# Reshaping an antibody against a HigA family antidote protein

The antibody covers a surface made of several helical stretches and a connecting loop, where leucines and a proline lie among glutamines and charged side chains. This surface belongs to a HigA family addiction module antidote protein from Desulfarculaceae.

Target sequence: MYQKETPHPMHPGHVLLDQYLLPQQETISRLARRMKVPQGMLQRVVNGESPLCRALAHKLAQHYDQPVDYWLRLQVRYDQ

Starting antibody Fv: VH: EVKLQQSGAELVMPGASVKMSCKASGYTFKNSGMHWVKQRPGQGLEWIGAIYLRRGTLSYNQKFKGKATLTVDESSSTAYMQLSSLTSEDSAVYYCARYRLNLDYWGQGTTLTVSS VL: DIVMTQSQKFMSTSVGDRVSVTCKASQNIDGDLAWYQQKPGQSPKALIYSADNRDSGVPDRFTGSGSGTDFTLTISNVQSEDLAKYFCQQYHSRVLTFGGGTKLEIK

Here is the predicted structure of the unmutated complex.
Amino acid sequence: MYQKETPHPMHPGHVLLDQYLLPQQETISRLARRMKVPQGMLQRVVNGESPLCRALAHKLAQHYDQPVDYWLRLQVRYDQ
Amino acid sequence: EVKLQQSGAELVMPGASVKMSCKASGYTFKNSGMHWVKQRPGQGLEWIGAIYLRRGTLSYNQKFKGKATLTVDESSSTAYMQLSSLTSEDSAVYYCARYRLNLDYWGQGTTLTVSS
Amino acid sequence: DIVMTQSQKFMSTSVGDRVSVTCKASQNIDGDLAWYQQKPGQSPKALIYSADNRDSGVPDRFTGSGSGTDFTLTISNVQSEDLAKYFCQQYHSRVLTFGGGTKLEIK
Repeated sequence: MYQKETPHPMHPGHVLLDQYLLPQQETISRLARRMKVPQGMLQRVVNGESPLCRALAHKLAQHYDQPVDYWLRLQVRYDQ
Repeated sequence: EVKLQQSGAELVMPGASVKMSCKASGYTFKNSGMHWVKQRPGQGLEWIGAIYLRRGTLSYNQKFKGKATLTVDESSSTAYMQLSSLTSEDSAVYYCARYRLNLDYWGQGTTLTVSS
Repeated sequence: DIVMTQSQKFMSTSVGDRVSVTCKASQNIDGDLAWYQQKPGQSPKALIYSADNRDSGVPDRFTGSGSGTDFTLTISNVQSEDLAKYFCQQYHSRVLTFGGGTKLEIK
């Protein structure tokens, strides 16, 4: 069943968990090492406890071969 | 609230097969992994395998390949595990557990007894 | 497979004490370590993920620490309801493995 659009937008960190980490059995520690970002920073974003900053958005976009605006717009939508 | 409701206890004869269920509620079933864990009386926990619905990924502990078969029914939010060619070594409590950051919610367990 | 070793099978303590449960991995697992509590007759309950992050609803007296191969679950101000078996578990590999467990007894 397709997800309805009535709920508040997901935190970008939960999008990362649901759509990238879990389906590939990727760990936060391994992803942080591969992207060369602090693990604690990535953990807090995945937990929904910190916003996905521009620097992390660039790292994620490079790692997943995406437009850089992909992650930035998720954060903007969440903040509204 | 997240809940995993497992099927009832099973008493079976050696050589038979059994299929047990784990019905999930309180979360988006597709967005998490479903794992299965074995616990023999007085012993530790042994990971059997997992299914991740978003990409249809199956992972098995090599020890349980050919013994366990994991499936899901998305429409009923239910995970299944079939155990085949049962022996007394298969007598245990079997748990389903949801995986997100760890195994954060566990079912109540299904007790399987294989009579000798 | 990555072997998880909990060398202490049993520990005895008193209410109000501070106790540490140890867990050693056979290879580097970074911080990919969880802790679970299993009270008698119950299913396991998640306590810690990513070595040092508490799961929702877990009291502050439960603290995870360590990285690489050596990990510790510390229970400060032990309470009578902490009578349980504690398991570590790695998820660094696709094949998840558990430690043998440590039974905490309260005197």

All structures and binding effects here are computed rather than measured, and may be mistaken. Antibody residues are marked VH or VL and numbered sequentially along each chain; unmarked residues are the target's. Each mutant is built on and compared with the template, the best design so far.

## Mutant 1

Could VL S50T weaken the interaction with the target?

Result: Unlikely; predicted binding stays similar, and the template is unchanged. Serine and threonine both hydrogen-bond to Q43 from this CDR-L2 position. The hydroxyl is preserved, and the added methyl seems to offer nothing.

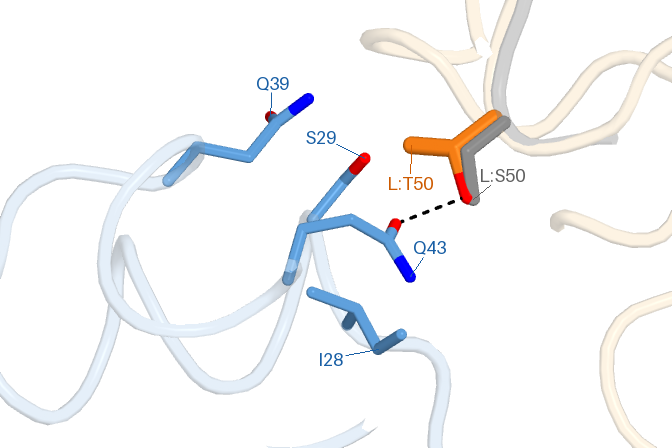
VL S50T is shown with target I28, S29, Q39 and Q43, with the old side chain gray, the new one orange and target residues blue. Dashes in these pictures mark polar contacts in a single prediction; the text counts only contacts that most of the models share.

## Mutant 2

Which binds more strongly, the template or VH N31Y with VL R94K?

Result: Neither; they look equivalent in the prediction, so the template stays. In CDR-H1, VH Y31 rests against D18 but lacks asparagine's hydrogen bond. In CDR-L3, VL K94 stays against Q25 but gives up arginine's bonds to Q25 and the Q24 backbone. VH R54 also leaves Q19. These contacts may contribute little overall, perhaps because water can satisfy the same groups.

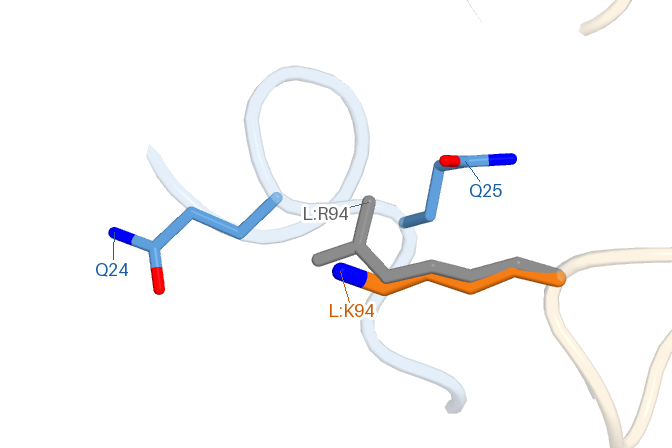
VL R94K is shown with target Q24 and Q25.

## Mutant 3

Does binding drop with VH R55K and VH T57W?

Result: No, it is predicted to hold steady, and neither mutation is kept. In CDR-H2, VH K55 meets P23 as arginine does. Where VH T57 only grazes P23, tryptophan hydrogen-bonds to the backbone of L22 and P23 and lies against Q25, while VH R54 loses Q19. The added contacts bring no evident net gain.

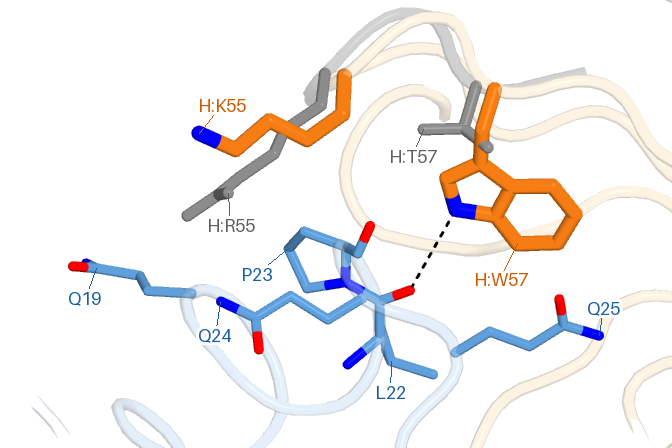
VH T57W and VH R55K are shown with target Q19, L22, P23, Q24 and Q25.

## Mutant 4

Does VH Y99F favor binding or disfavor it?

Result: It is predicted to favor it, and this mutant becomes the template. Both rings sit against L22 from CDR-H3, and VH T57 gains a hydrogen bond to the P23 backbone. Removing the hydroxyl plausibly suits the nonpolar leucine by keeping the ring without the cost of burying a polar group.

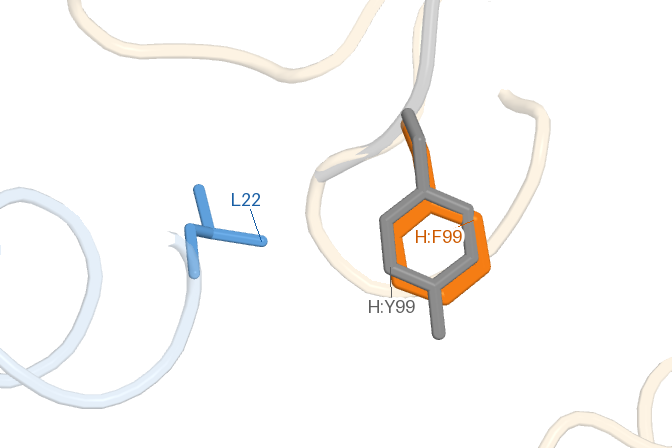
VH Y99F is shown with target L22.

## Mutant 5

How is binding affected by VL H92K?

Result: Negatively, by prediction, so the template keeps its histidine. The backbone hydrogen bond between this CDR-L3 position and R30 survives, but lysine brings a positive charge close to R33. Repulsion between them is the likely cost.

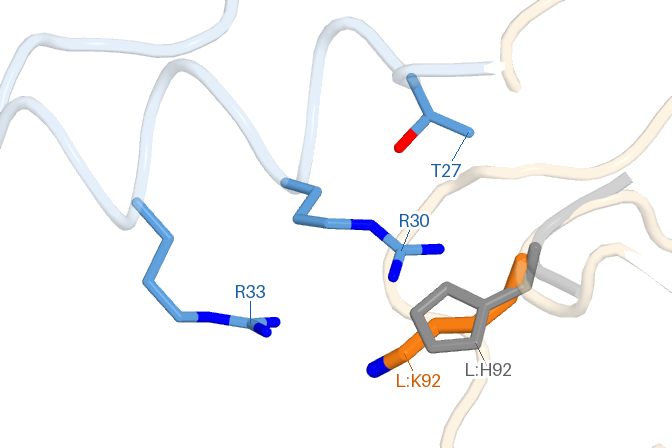
VL H92K is shown with target T27, R30 and R33.

## Mutant 6

How do VH T57Y and VH R100L change affinity?

Result: They are predicted to lower it sharply, and both are dropped. In the template, VH T57 bonds to the P23 backbone and VH R100, in CDR-H3, forms a salt bridge with D18. The mutant cannot be placed reliably on the target, so its contacts are unknown. Leucine cannot make that salt bridge, but the bulky tyrosine could also contribute to the loss.

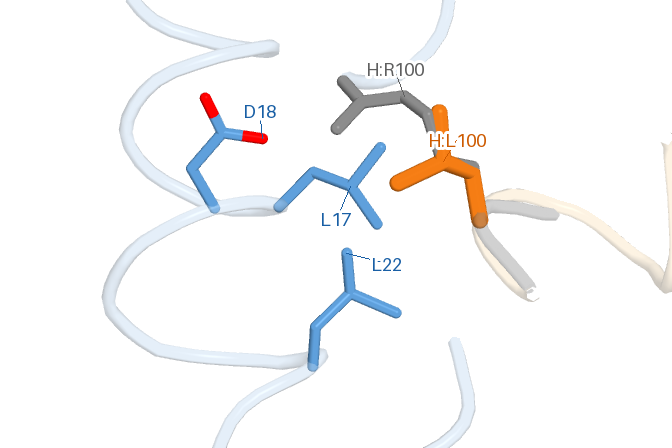
VH R100L is overlaid on the template's pose, with target L17, D18 and L22.

## Mutant 7

Could VH Y52N, VH L101N and VL L96Y together weaken the interaction?

Result: Yes, the expected weakening is large, and the template stands. There, VH Y52 of CDR-H2 lies against L22 and Q25, VH L101 of CDR-H3 meets L17, and VL L96 of CDR-L3 just brushes Q25. No dependable binding arrangement emerges for the mutant. Small polar asparagines probably cover the target's leucines poorly, though the three effects cannot be separated.

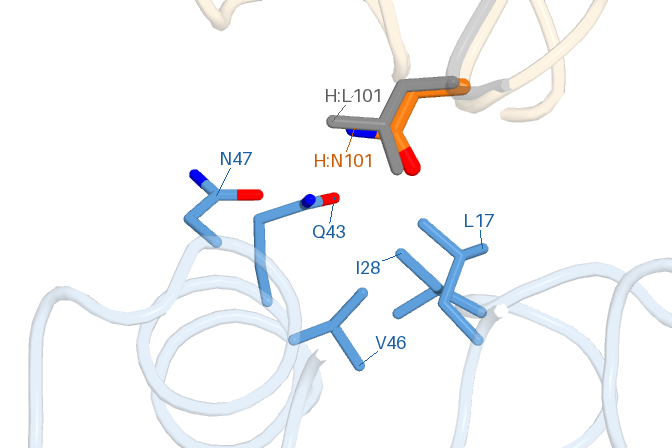
VH L101N is overlaid on the template's pose, with target L17, I28, Q43, V46 and N47.

## Mutant 8

Which binds more strongly, VH N31H with VL R94Y or the template?

Result: The template, by a wide predicted margin, so it stays. VH H31 preserves asparagine's contact and hydrogen bond with D18. VL Y94 still touches Q25 but loses the bond to the Q24 backbone. VH R55 also parts from Q24, and VH T57 loses its bond to P23.

Lysine in mutant 2 lacks the Q24 bond too, so that loss alone is a poor explanation. A rigid, neutral ring may suit VL 94 less than a flexible positive side chain, but the histidine's effect is not isolated.

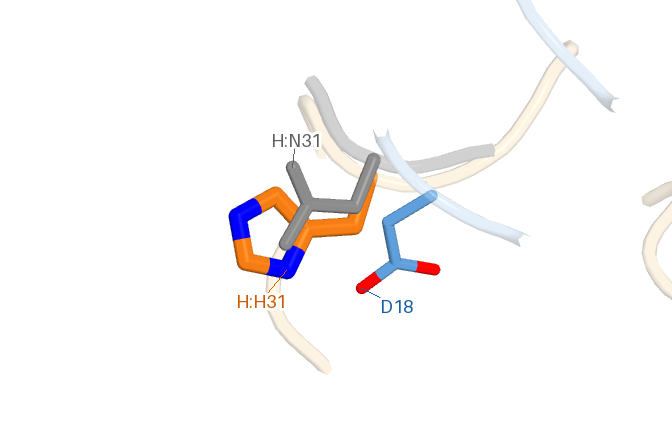
VH N31H is shown with target D18.

## Mutant 9

Does binding drop with VH F99V?

Result: Yes, predicted binding drops steeply, and phenylalanine stays. Its ring presses against L22, whereas the valine mutant has no trustworthy placement. Since tyrosine also supports the contact, the likely need is a large ring whose reach a short, branched valine cannot match.

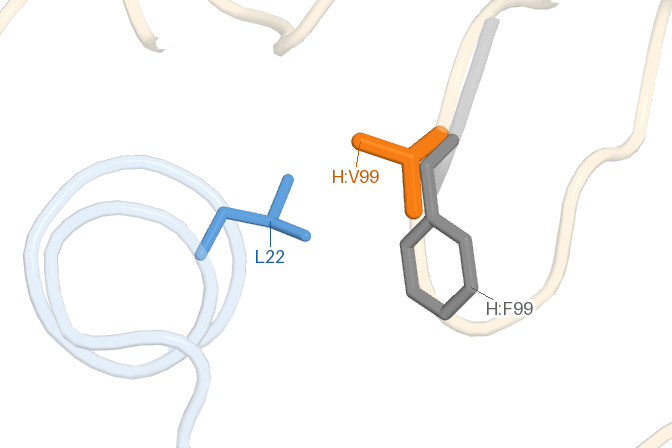
VH F99V is overlaid on the template's pose, with target L22.

## Mutant 10

Do VH R55K and VL G31Y favor binding or disfavor it?

Result: They favor it in the prediction, and both enter the template. In CDR-L1, VL G31 hardly reaches S29, while tyrosine makes a backbone hydrogen bond with it and leans on Q39. VH K55 keeps arginine's contact with P23 but not Q24. Elsewhere, VH R54 gains a bond to the D18 backbone, VH T57 loses its bond to P23, and VL Y91 leaves T27. Covering Q39 is a plausible source of the gain, although neither mutation is tested alone.

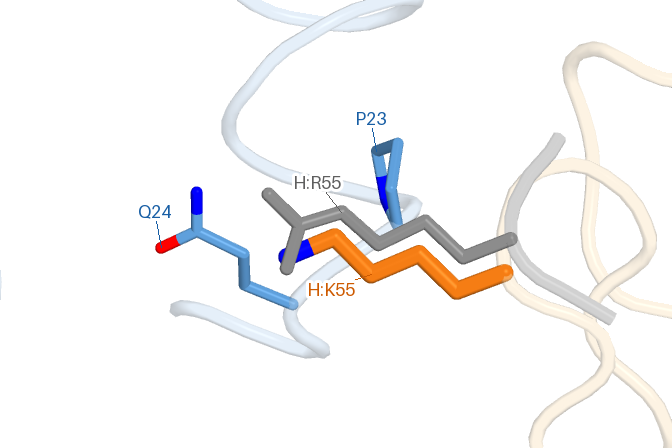
VH R55K is shown with target P23 and Q24.

## Mutant 11

How is binding affected by VH Y52D?

Result: Very negatively, as computed, so tyrosine stays. Its ring covers L22 and Q25, while aspartate only skims P23. The antibody shifts on the target, VH R54 leaves Q19, and VH S59 loses its hydrogen bond to Q25. Consistent with mutant 7, a short polar side chain seems unable to replace this broad aromatic surface.

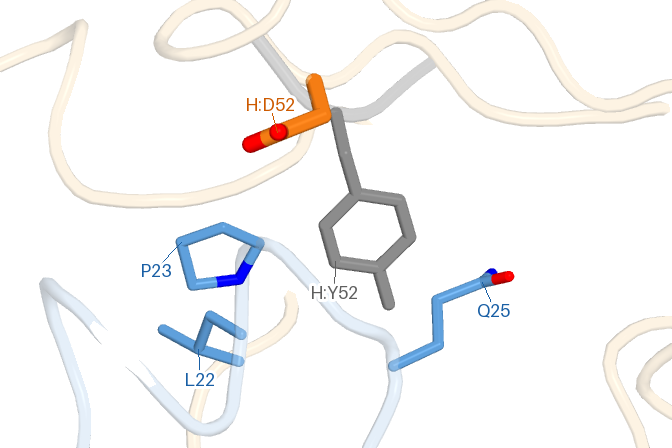
VH Y52D is shown with target L22, P23 and Q25.

## Mutant 12

How do VH K55I and VL S50K change affinity?

Result: They are expected to lower it greatly, and neither is kept. In the template, VH K55 touches P23 and VL S50 bonds to Q43. The mutant's position is too uncertain for contacts to explain the loss. Lysine may crowd a site that accepts serine and threonine, or isoleucine may fit poorly where arginine and lysine both serve.

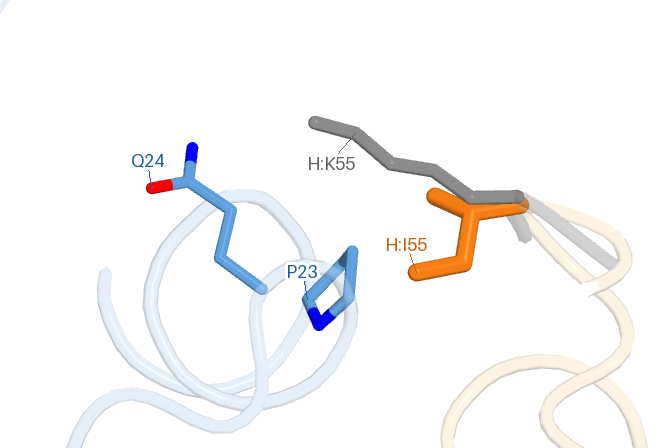
VH K55I is overlaid on the template's pose, with target P23 and Q24.

## Mutant 13

Could VH K55R, VL R94K and VL L96N weaken the interaction?

Result: Unlikely; they are predicted to strengthen it, and all three join the template. The restored VH R55 reaches Q24 as well as P23. VL K94 remains against Q25 and trades arginine's bond to the Q24 backbone for a backbone hydrogen bond with Q25. VL N96 lightly touches Q25, where leucine has no stable contact, and VH T57 regains its bond to P23. Together the mutations seem to improve the fit around the target's loop, but none can take the credit alone.

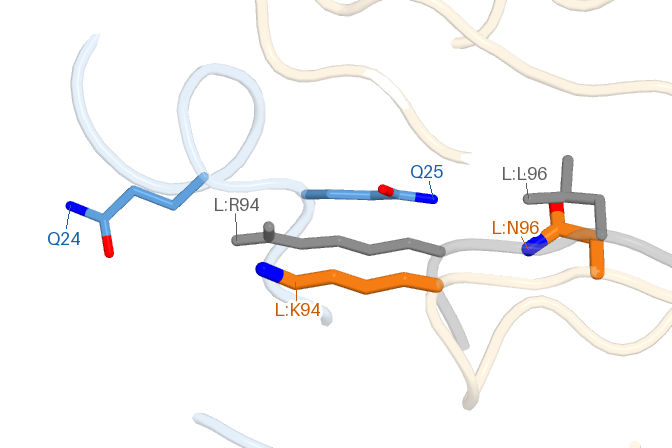
VL R94K and VL L96N are shown with target Q24 and Q25.

## Mutant 14

Which binds more strongly, VH N31F or the template?

Result: Neither; predicted binding is about equal, and asparagine stays. Phenylalanine rests on D18 without asparagine's hydrogen bond, and VH R54 loses Q19. As with tyrosine in mutant 2, the bond appears dispensable, or the ring's larger surface makes up for it.

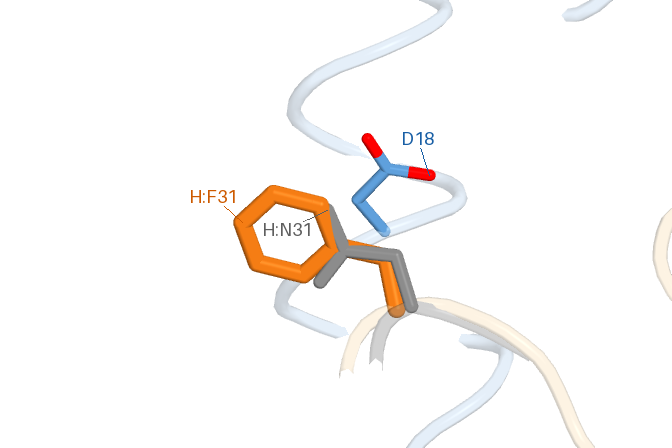
VH N31F is shown with target D18.

## Mutant 15

Does binding drop with VH R100M and VL Y31T?

Result: Yes, it is predicted to drop, and the template stands. VH M100 lies against L22 instead of forming a salt bridge with D18. VL T31 hydrogen-bonds to Q39 but lacks tyrosine's packing there and its backbone bond with S29. VL Y91 regains T27, while VH R55 leaves Q24 and the bonds from VH T57 to P23 and VL N53 to N47 disappear. The lost charge pair echoes mutant 6, though the lost ring may matter too.

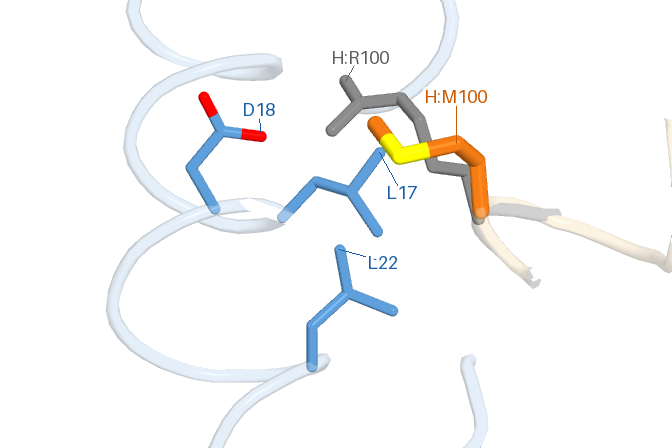
VH R100M is shown with target L17, D18 and L22.

## Mutant 16

Do VH L101T and VL D32H favor binding or disfavor it?

Result: They strongly disfavor it in the prediction, and both are discarded. In the template, VH L101 meets L17, while VL D32 in CDR-L1 sits against T27 and hydrogen-bonds to T27 and S29. The mutant settles into no reliable orientation. Threonine may be too small and polar for L17, as asparagine may be in mutant 7, and histidine may disrupt aspartate's bonds.

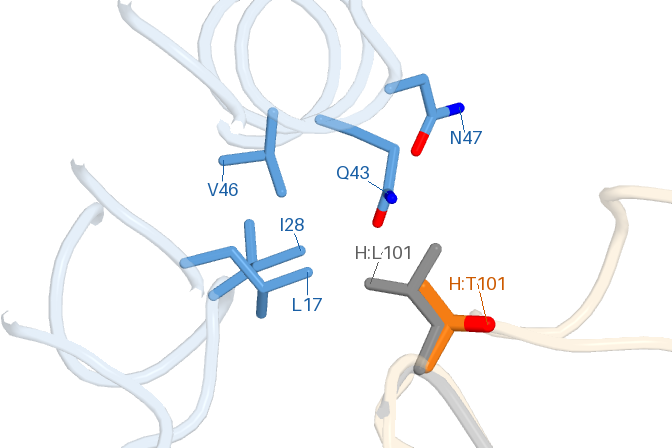
VH L101T is overlaid on the template's pose, with target L17, I28, Q43, V46 and N47.

## Mutant 17

How is binding affected by VL Y31G and VL K94R?

Result: Negatively, by prediction, so neither reversion is kept. VL G31 retains the backbone bond with S29 but loses Q39. VL R94 still touches Q25 but bonds to the Q24 backbone instead. VL Y49 gains contact with Q43 and VL Y91 with T27, while VL D30 leaves S29 and the bonds from VH T57 to P23 and VL N53 to N47 are lost. This fits a useful role for the ring at VL 31, without isolating it.

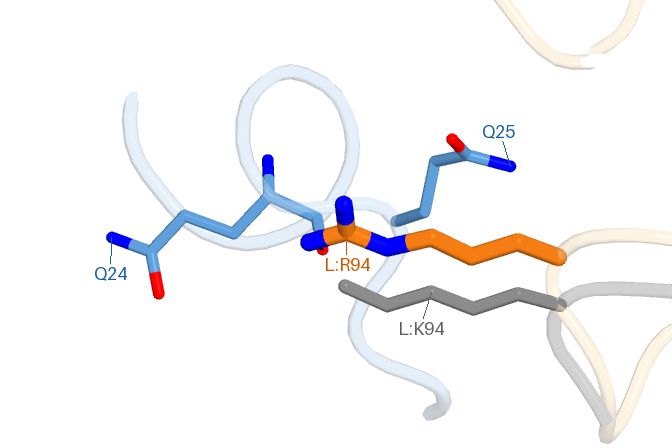
VL K94R is shown with target Q24 and Q25.

## The final design

Mutant 13 is the best design overall, predicted to bind far better than the start and with a confidently modeled interface. It carries VH Y99F, VL G31Y, VL R94K and VL L96N.

Final sequence: VH: EVKLQQSGAELVMPGASVKMSCKASGYTFKNSGMHWVKQRPGQGLEWIGAIYLRRGTLSYNQKFKGKATLTVDESSSTAYMQLSSLTSEDSAVYYCARFRLNLDYWGQGTTLTVSS VL: DIVMTQSQKFMSTSVGDRVSVTCKASQNIDYDLAWYQQKPGQSPKALIYSADNRDSGVPDRFTGSGSGTDFTLTISNVQSEDLAKYFCQQYHSKVNTFGGGTKLEIK

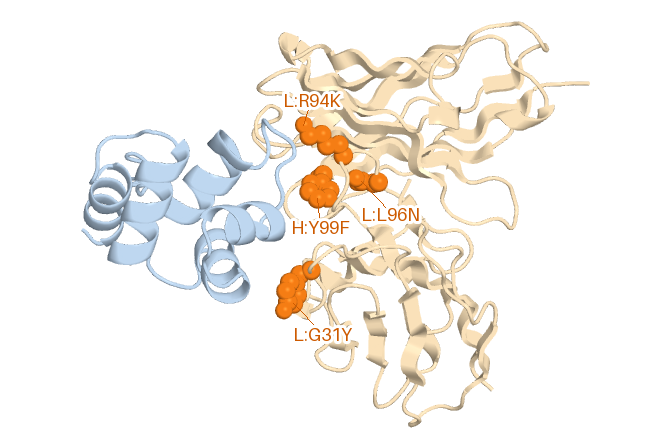
The final complex is shown with the target pale blue, the antibody pale orange and the side chains that differ from the start as orange spheres.

## What does this target want from a binder?

The predictions favor substantial nonpolar cover for the target's leucines. The clearest evidence is at L22, which prefers phenylalanine at VH 99 and tyrosine at VH 52. Combined mutations also suggest keeping leucine at VH 101 against L17, arginine at VH 100 opposite D18, and aspartate at VL 32 beside T27 and S29.

Around these, the favored combination has tyrosine at VL 31 against Q39, with VH R55, VL K94 and VL N96 along the loop from P23 to Q25. VH 31 tolerates phenylalanine, and VL 50 accepts either small hydroxyl side chain.

The predictions argue against replacing the rings at VH 52 and VH 99 with short side chains, or putting a positive charge at VL 92 near R33. Less directly, they disfavor removing the charge at VH 100, making VH 101 small and polar, and placing tyrosine at VL 94.